User: The target is the Clp protease adaptor ClpS from Bacteroidota.

Target sequence: MLYASSTDTDVLLEEDVDVSTGKPADLVVYNDDHNTFEWVMKTFEEILGHTSVQSEQLALMIHLNGKATVKSAAMAELRPKREALVDRGLSAVIEGR

Starting nanobody, numbered sequentially like the target: EVQLVESGGGVVQPGGSLRLSCAASGFILRRADMYWYRQAAGIERELIARIRFLDFTSYVDSVKGRFTISRDNSENTMYLQMNSLRAEDTGLYYCAKPDPSTPRGRELIWGQGTLVTVSS

The two are predicted to dock like this:
Amino acid sequence: MLYASSTDTDVLLEEDVDVSTGKPADLVVYNDDHNTFEWVMKTFEEILGHTSVQSEQLALMIHLNGKATVKSAAMAELRPKREALVDRGLSAVIEGR
Amino acid sequence: EVQLVESGGGVVQPGGSLRLSCAASGFILRRADMYWYRQAAGIERELIARIRFLDFTSYVDSVKGRFTISRDNSENTMYLQMNSLRAEDTGLYYCAKPDPSTPRGRELIWGQGTLVTVSS
Repeated sequence: MLYASSTDTDVLLEEDVDVSTGKPADLVVYNDDHNTFEWVMKTFEEILGHTSVQSEQLALMIHLNGKATVKSAAMAELRPKREALVDRGLSAVIEGR
Repeated sequence: EVQLVESGGGVVQPGGSLRLSCAASGFILRRADMYWYRQAAGIERELIARIRFLDFTSYVDSVKGRFTISRDNSENTMYLQMNSLRAEDTGLYYCAKPDPSTPRGRELIWGQGTLVTVSS
């Protein structure tokens, strides 16, 4: 179960951060044969706000290494982005660190 | 706007060679998957060669070993080198690419085609 940091108060006092900043998690995209390189790049630019250069580098890493972390942030920020990536047909998951 | 313009078609004898070109504009060629299709009279267009990002290539069995897809990213041009041509290679040859505005690129953008005729 992935634990999400949210804008609501959710107390994780053993961590050195307040609840709103939460522990960072990784948004990971896995390679698949169904998506073109251009579609993956466009998706990263539109959903994640990445530059064209960063989107190309991430798409390259996904192709060569099978996956890449495309964003690290608190769970609350990552969850809607993961859903948007999945709606675009990408294999996106959130992984704990 | 994306445009694809094929050239290099013509009439050749069996056993001959042709090199087709696909001049591309409106996108960065090195980032695209690119395809060659062919269409014989009365038949649906057939994918015959594909070049993907990092220049991974694949071919249908009927052209493997005879046709070579390549591209020159600095000239934004894709090529199809066709050797050992046969009568059954006669047809209209199209370059195509996935339309990045459609989900997963599943619609294609097509060139106008260039005619290859292999006859004795």

All structures and binding outcomes here are computed, not measured.

How do binder mutations R30T, A32V and G105L fare?

Expert: Binder R30 forms a salt bridge with target E56, while A32 grazes target E38 and G105 grazes target T36 and W39. The candidate is inferior by the score, so the starting design remains the baseline. No reliable pose emerges. Losing the bridge or crowding two small positions could be responsible.

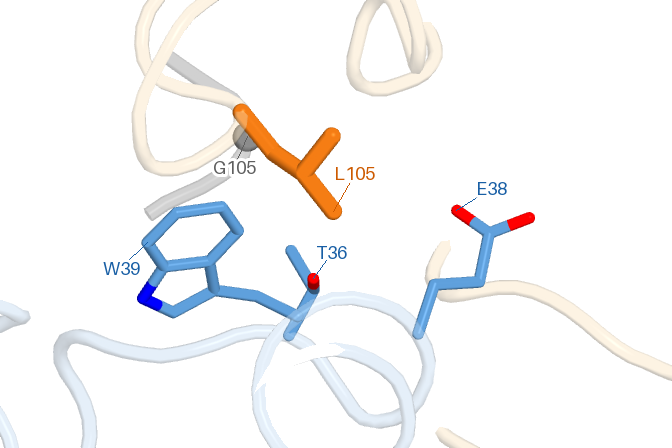
G105L is shown near target T36, E38 and W39, with the old side chain gray, the new one orange and target residues blue. Here and below, any dashes link polar atoms that lie close in one sampled model; a bond that most other predictions lack is treated as absent in the text.

User: What about F27W, A32Y and K97V?

Expert: All three original residues meet target E38, F27 and A32 lightly and K97 through a salt bridge. By the score this candidate is inferior, and the baseline stays. Its placement is uncertain, but removing a positive charge and adding bulk beside E38 may both hurt.

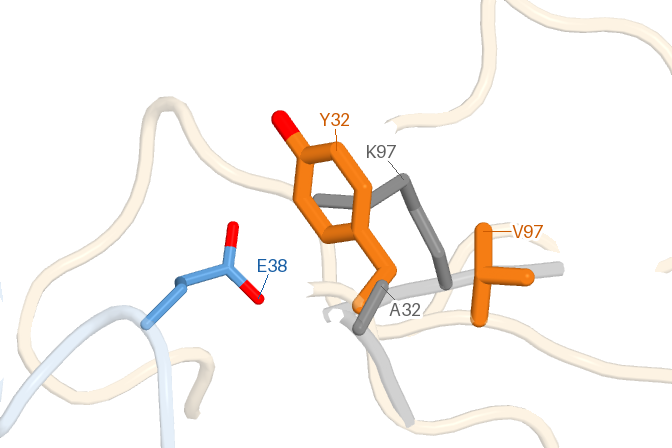
A32Y and K97V are shown with target E38.

User: And R31Y with R104G?

Expert: Binder R31 rests on target F37 and M41, hydrogen-bonds to S52 and pairs with E56. Binder R104 lies against target H34 and W39 and hydrogen-bonds to N35. The candidate is level by the score and is not kept. Y31 preserves the packing and hydrogen-bonds to target E56, while G104 makes only glancing contact. Neither arginine appears essential.

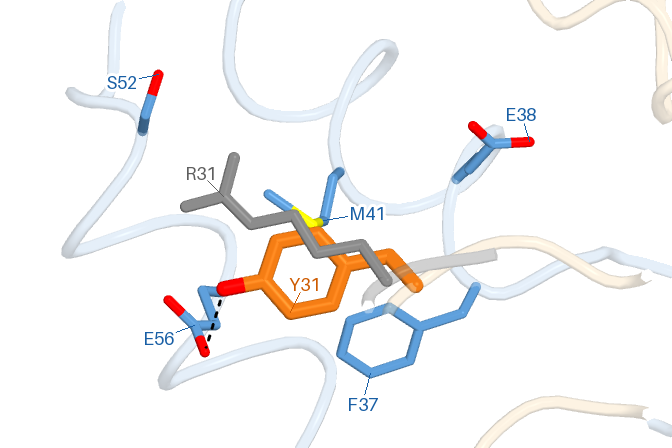
R31Y is shown among target F37, M41, S52 and E56.

User: Suppose R31Y comes with R104Y instead?

Expert: These replace the same arginines, beside target E56 and W39 respectively. The result is comparable by the score, leaving the baseline unchanged. Y31 behaves as before, and Y104 meets target H34, N35 and G89. Binder P100 loses its backbone hydrogen bond to target K42, possibly offsetting any gain.

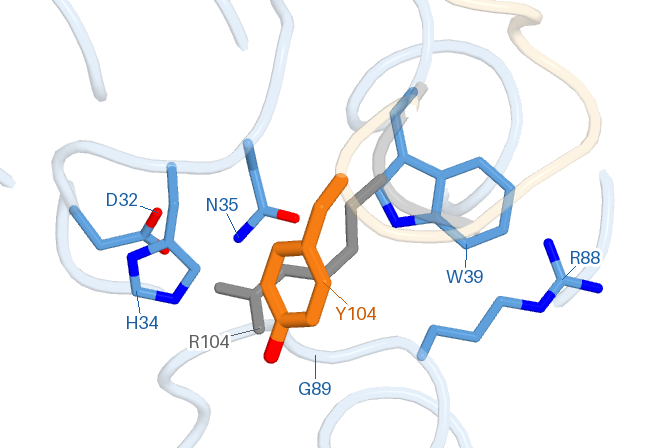
R104Y is shown near target H34, N35, W39 and G89.

User: What do R30H and R104G do?

Expert: R30 pairs with target E56, and R104 contacts target H34, N35 and W39. The candidate roughly ties by the score, so the baseline holds. H30 has no stable contact and G104 only skims the surface. Binder R31 gains a salt bridge to target E45, which may compensate.

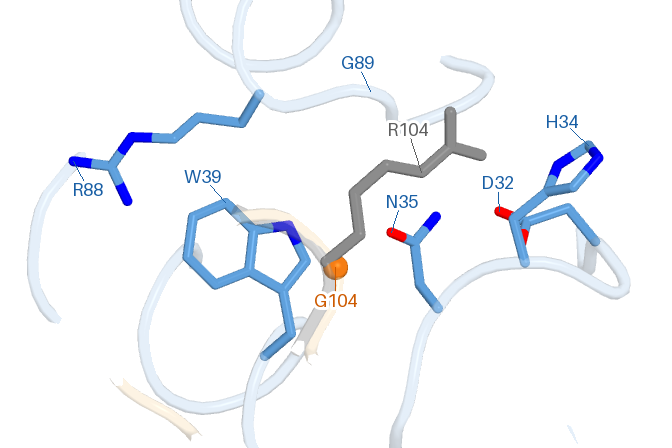
R104G is shown beside target H34, N35 and W39.

User: How about R104F alone?

Expert: This CDR3 arginine lies against target H34 and W39 and hydrogen-bonds to N35. The candidate is far superior by the score and becomes the baseline. F104 settles against target R88 and G89, while binder D33 gains contact with target T36 and binder R52 with target F37. A hydrophobic ring probably suits this patch better than a positive charge near R88.

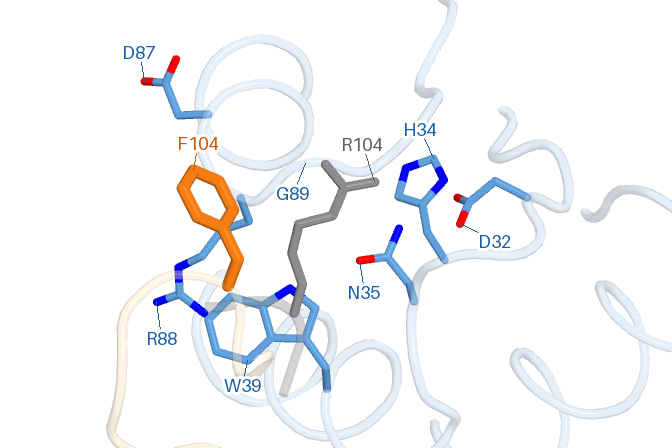
R104F is shown with target H34, W39, R88 and G89.

User: What happens with F56S and F104G?

Expert: F56, in CDR2, covers target F37, L60, H63 and L64, and F104 rests on target R88 and G89. This pair is inferior by the score and is dropped. S56 makes no lasting contact, and G104 no longer reaches R88 or G89. Lost packing at either site could explain it.

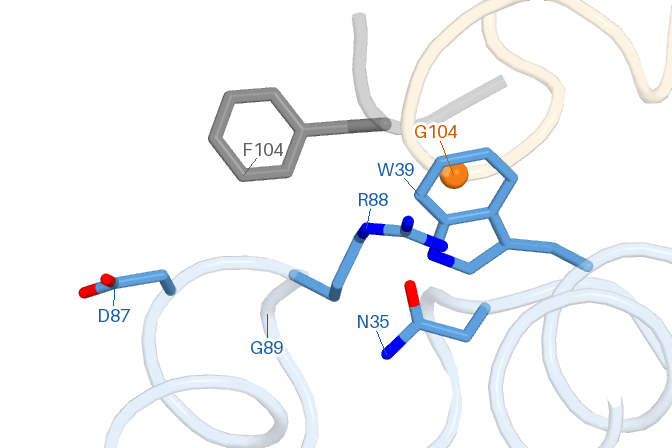
F104G is shown near target W39, R88 and G89.

User: And A32R, K97R and F104Y together?

Expert: A32 brushes target E38, K97 pairs with it, and F104 lies on target R88 and G89. By the score the candidate is far inferior, so the baseline stands. It has no dependable pose to interpret. Arginine may be too large at binder position 32, though this combination cannot isolate that.

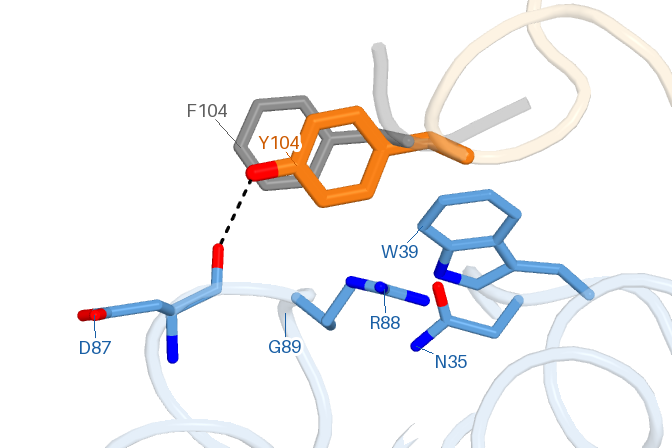
F104Y is shown beside target W39, R88 and G89.

User: What does F104G do by itself?

Expert: It removes the ring lying on target R88 and G89. The candidate is inferior by the score, and F104 stays. Glycine only skims target H34, N35, T36 and W39. Binder P103 picks up contact with target W39, apparently too little to replace the ring's packing.

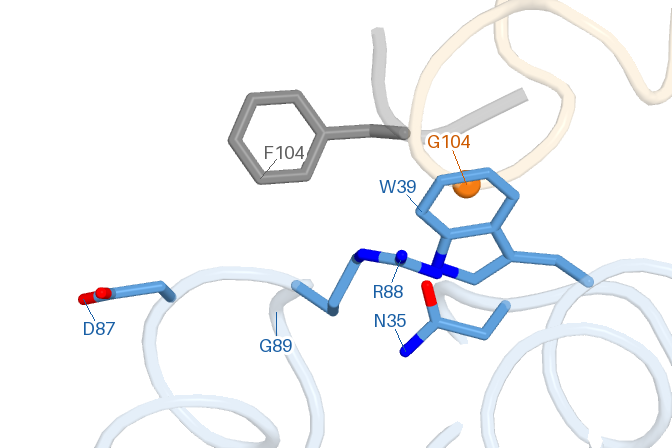
F104G is shown with target N35, W39, R88 and G89.

User: What if F104G comes with F56R and P100L?

Expert: F104 meets target R88 and G89, and F56 covers target F37, L60, H63 and L64. P100 touches target E38, and its backbone hydrogen-bonds to target K42. The candidate is superior by the score, and all three mutations enter the baseline. L100 nestles against target E38, W39 and K42, whereas R56 only grazes target H63 and G104 target W39. Since F104G alone hurts, the gain presumably involves the other two, with the contacts pointing toward leucine.

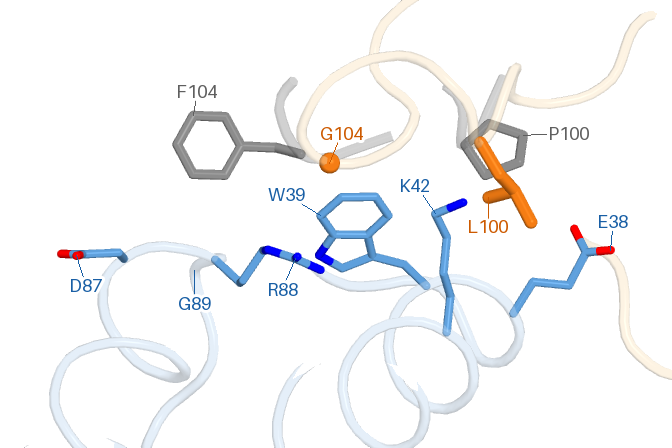
P100L and F104G are shown with target E38, W39, K42 and R88.

User: How do P98G, L100P and G105A compare?

Expert: P98 lightly touches target T36, G105 brushes target W39, and L100 spans target E38, W39 and K42. Far inferior by the score, this candidate is set aside. Of leucine's partners, P100 keeps only E38, while G98 grazes that residue and A105 meets target T36. Reduced packing is a plausible cause, and glycine at 98 may also loosen CDR3.

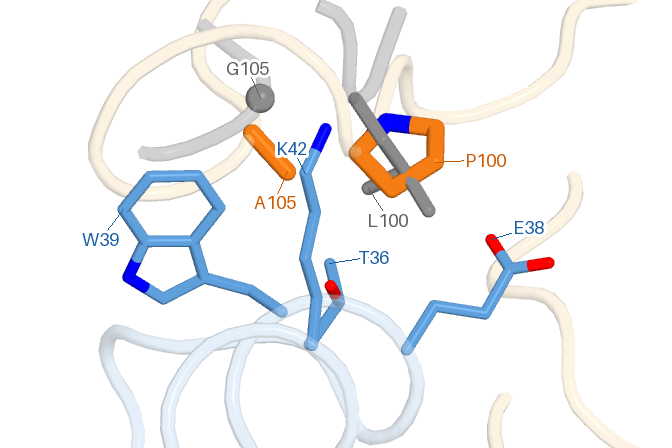
L100P and G105A are shown near target T36, E38, W39 and K42.

User: What about F27H, R30H and L100K?

Expert: F27 skims target E38, R30 pairs with target E56, and L100 lies across target E38, W39 and K42. The result is far inferior by the score, so the baseline remains. No trustworthy pose is predicted. Lysine near target K42 might be repelled, but the other mutations could contribute.

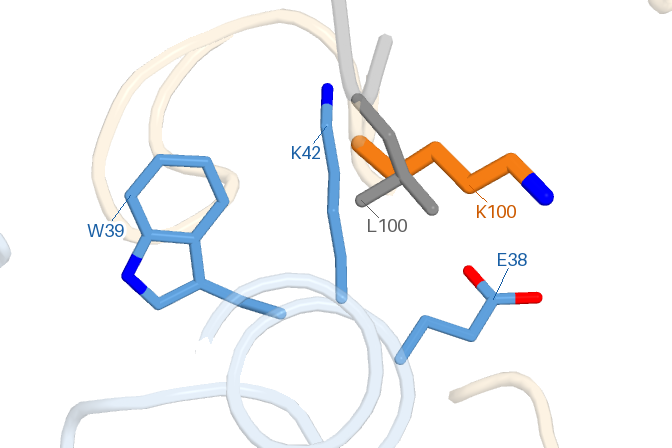
L100K is shown beside target E38, W39 and K42.

User: And F27M, D33F and R56S?

Expert: Binder D33 sits against target T36, while F27 and R56 lightly touch target E38 and H63 respectively. By the score the candidate is far inferior, and it is not kept. Its pose is unresolved, so contacts cannot explain why, though phenylalanine may crowd T36.

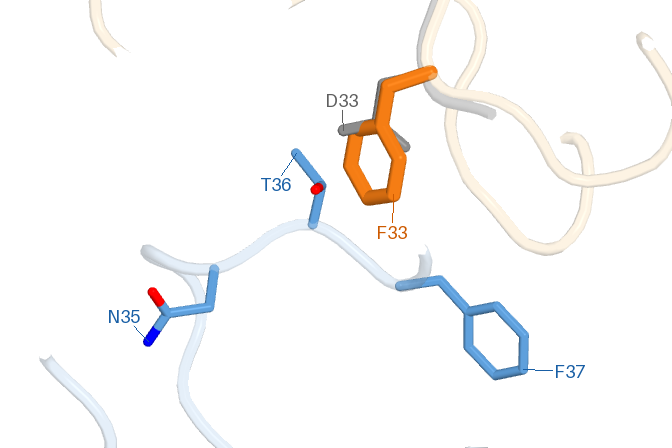
Binder D33F, overlaid on the baseline's pose, is shown with target N35, T36 and F37.

User: What does A32R do alone?

Expert: A32 now sits directly against target E38. The candidate is far inferior by the score, so alanine stays. No reliable complex emerges. Although arginine could in principle pair with glutamate, this CDR1 position probably lacks room, consistent with the candidates carrying valine or tyrosine there.

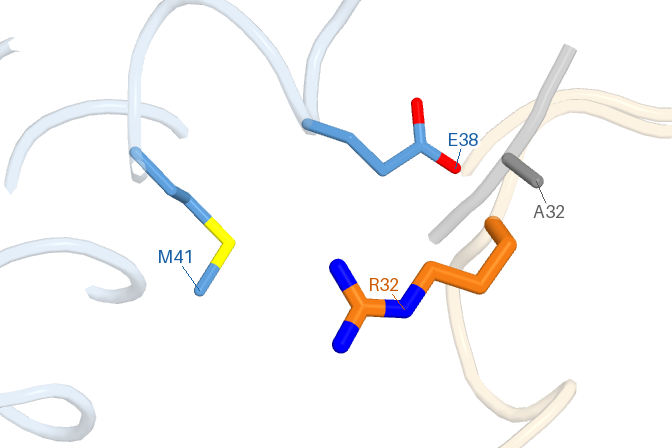
A32R is shown near target E38 and M41.

User: How do F53Y and L54Y fare?

Expert: F53 lies against target F37, L60 and H63, and L54 also meets H63. The pair is far inferior by the score and leaves the baseline unchanged. Y53 keeps target F37 and L60 and hydrogen-bonds to E56, while Y54 meets target L60. Both lose their H63 packing, and placing hydroxyls on this largely hydrophobic surface may cost more than the new bond returns.

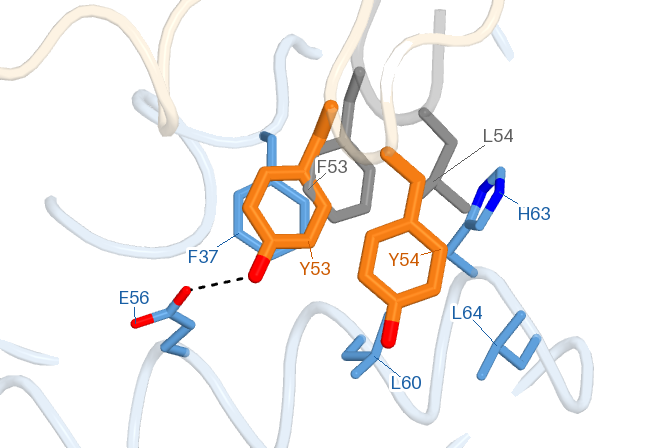
F53Y and L54Y are shown with target F37, E56, L60 and H63.

User: What about R31Y, R56I and G104R?

Expert: R31 rests on target F37 and M41 and pairs with E56, while R56 grazes target H63 and G104 target W39. The candidate is about even by the score, so the baseline holds. Y31 keeps the packing and hydrogen-bonds to target E56, I56 finds no steady partner, and R104 contacts target N35 and W39. These exchanges may be minor or may cancel.

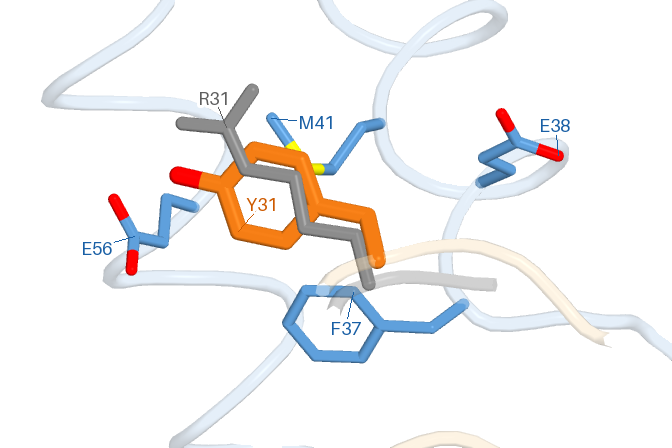
R31Y is shown beside target F37, M41 and E56.

User: And R31L with G104M?

Expert: R31 contacts target F37, M41 and E56, and G104 just reaches target W39. This candidate is superior by the score and becomes the baseline. L31 keeps F37 and M41 without the salt bridge, M104 spans target W39, R88 and G89, and binder R56 settles against target H63. Hydrophobic packing plausibly suits both mutated sites, though their contributions are not separated.

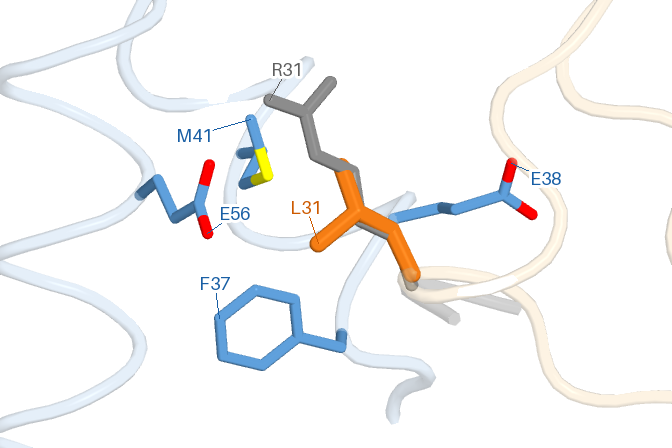
R31L is shown with target F37, M41 and E56.

User: Which design is best overall?

Expert: The one carrying R31L, F56R, P100L and R104M is far superior to the start by the score, with a confidently predicted interface.

Its sequence is: EVQLVESGGGVVQPGGSLRLSCAASGFILRLADMYWYRQAAGIERELIARIRFLDRTSYVDSVKGRFTISRDNSENTMYLQMNSLRAEDTGLYYCAKPDLSTPMGRELIWGQGTLVTVSS

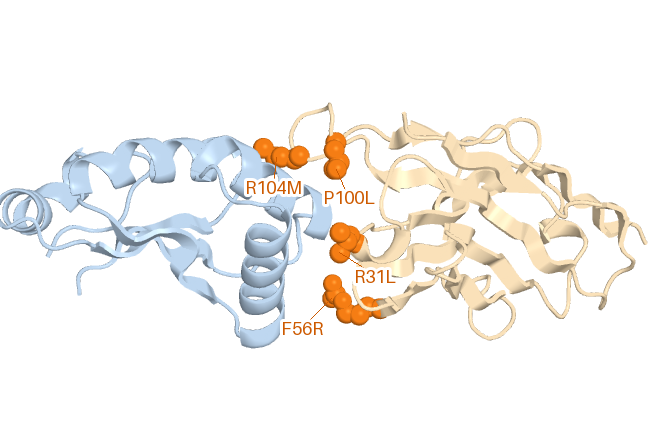
The whole final complex is shown with the target pale blue, the binder pale orange and side chains differing from the start as orange spheres.

User: What does this target want from a binder?

Expert: The predictions favor hydrophobic side chains at four binder positions: L31 against target F37 and M41, F53 against target F37, L60 and H63, L100 against target E38, W39 and K42, and methionine or phenylalanine at 104 against target R88 and G89. Of these, only phenylalanine at 104 is supported by single mutations.

The favored design also keeps salt bridges from binder K97 to target E38 and binder R30 to target E56, although the latter appears replaceable in one candidate.

The clearest thing to avoid is bulk at binder position 32, where alanine fits. Combined mutations also argue, less directly, against phenylalanine at binder position 33, tyrosines at 53 and 54, and proline or lysine at 100.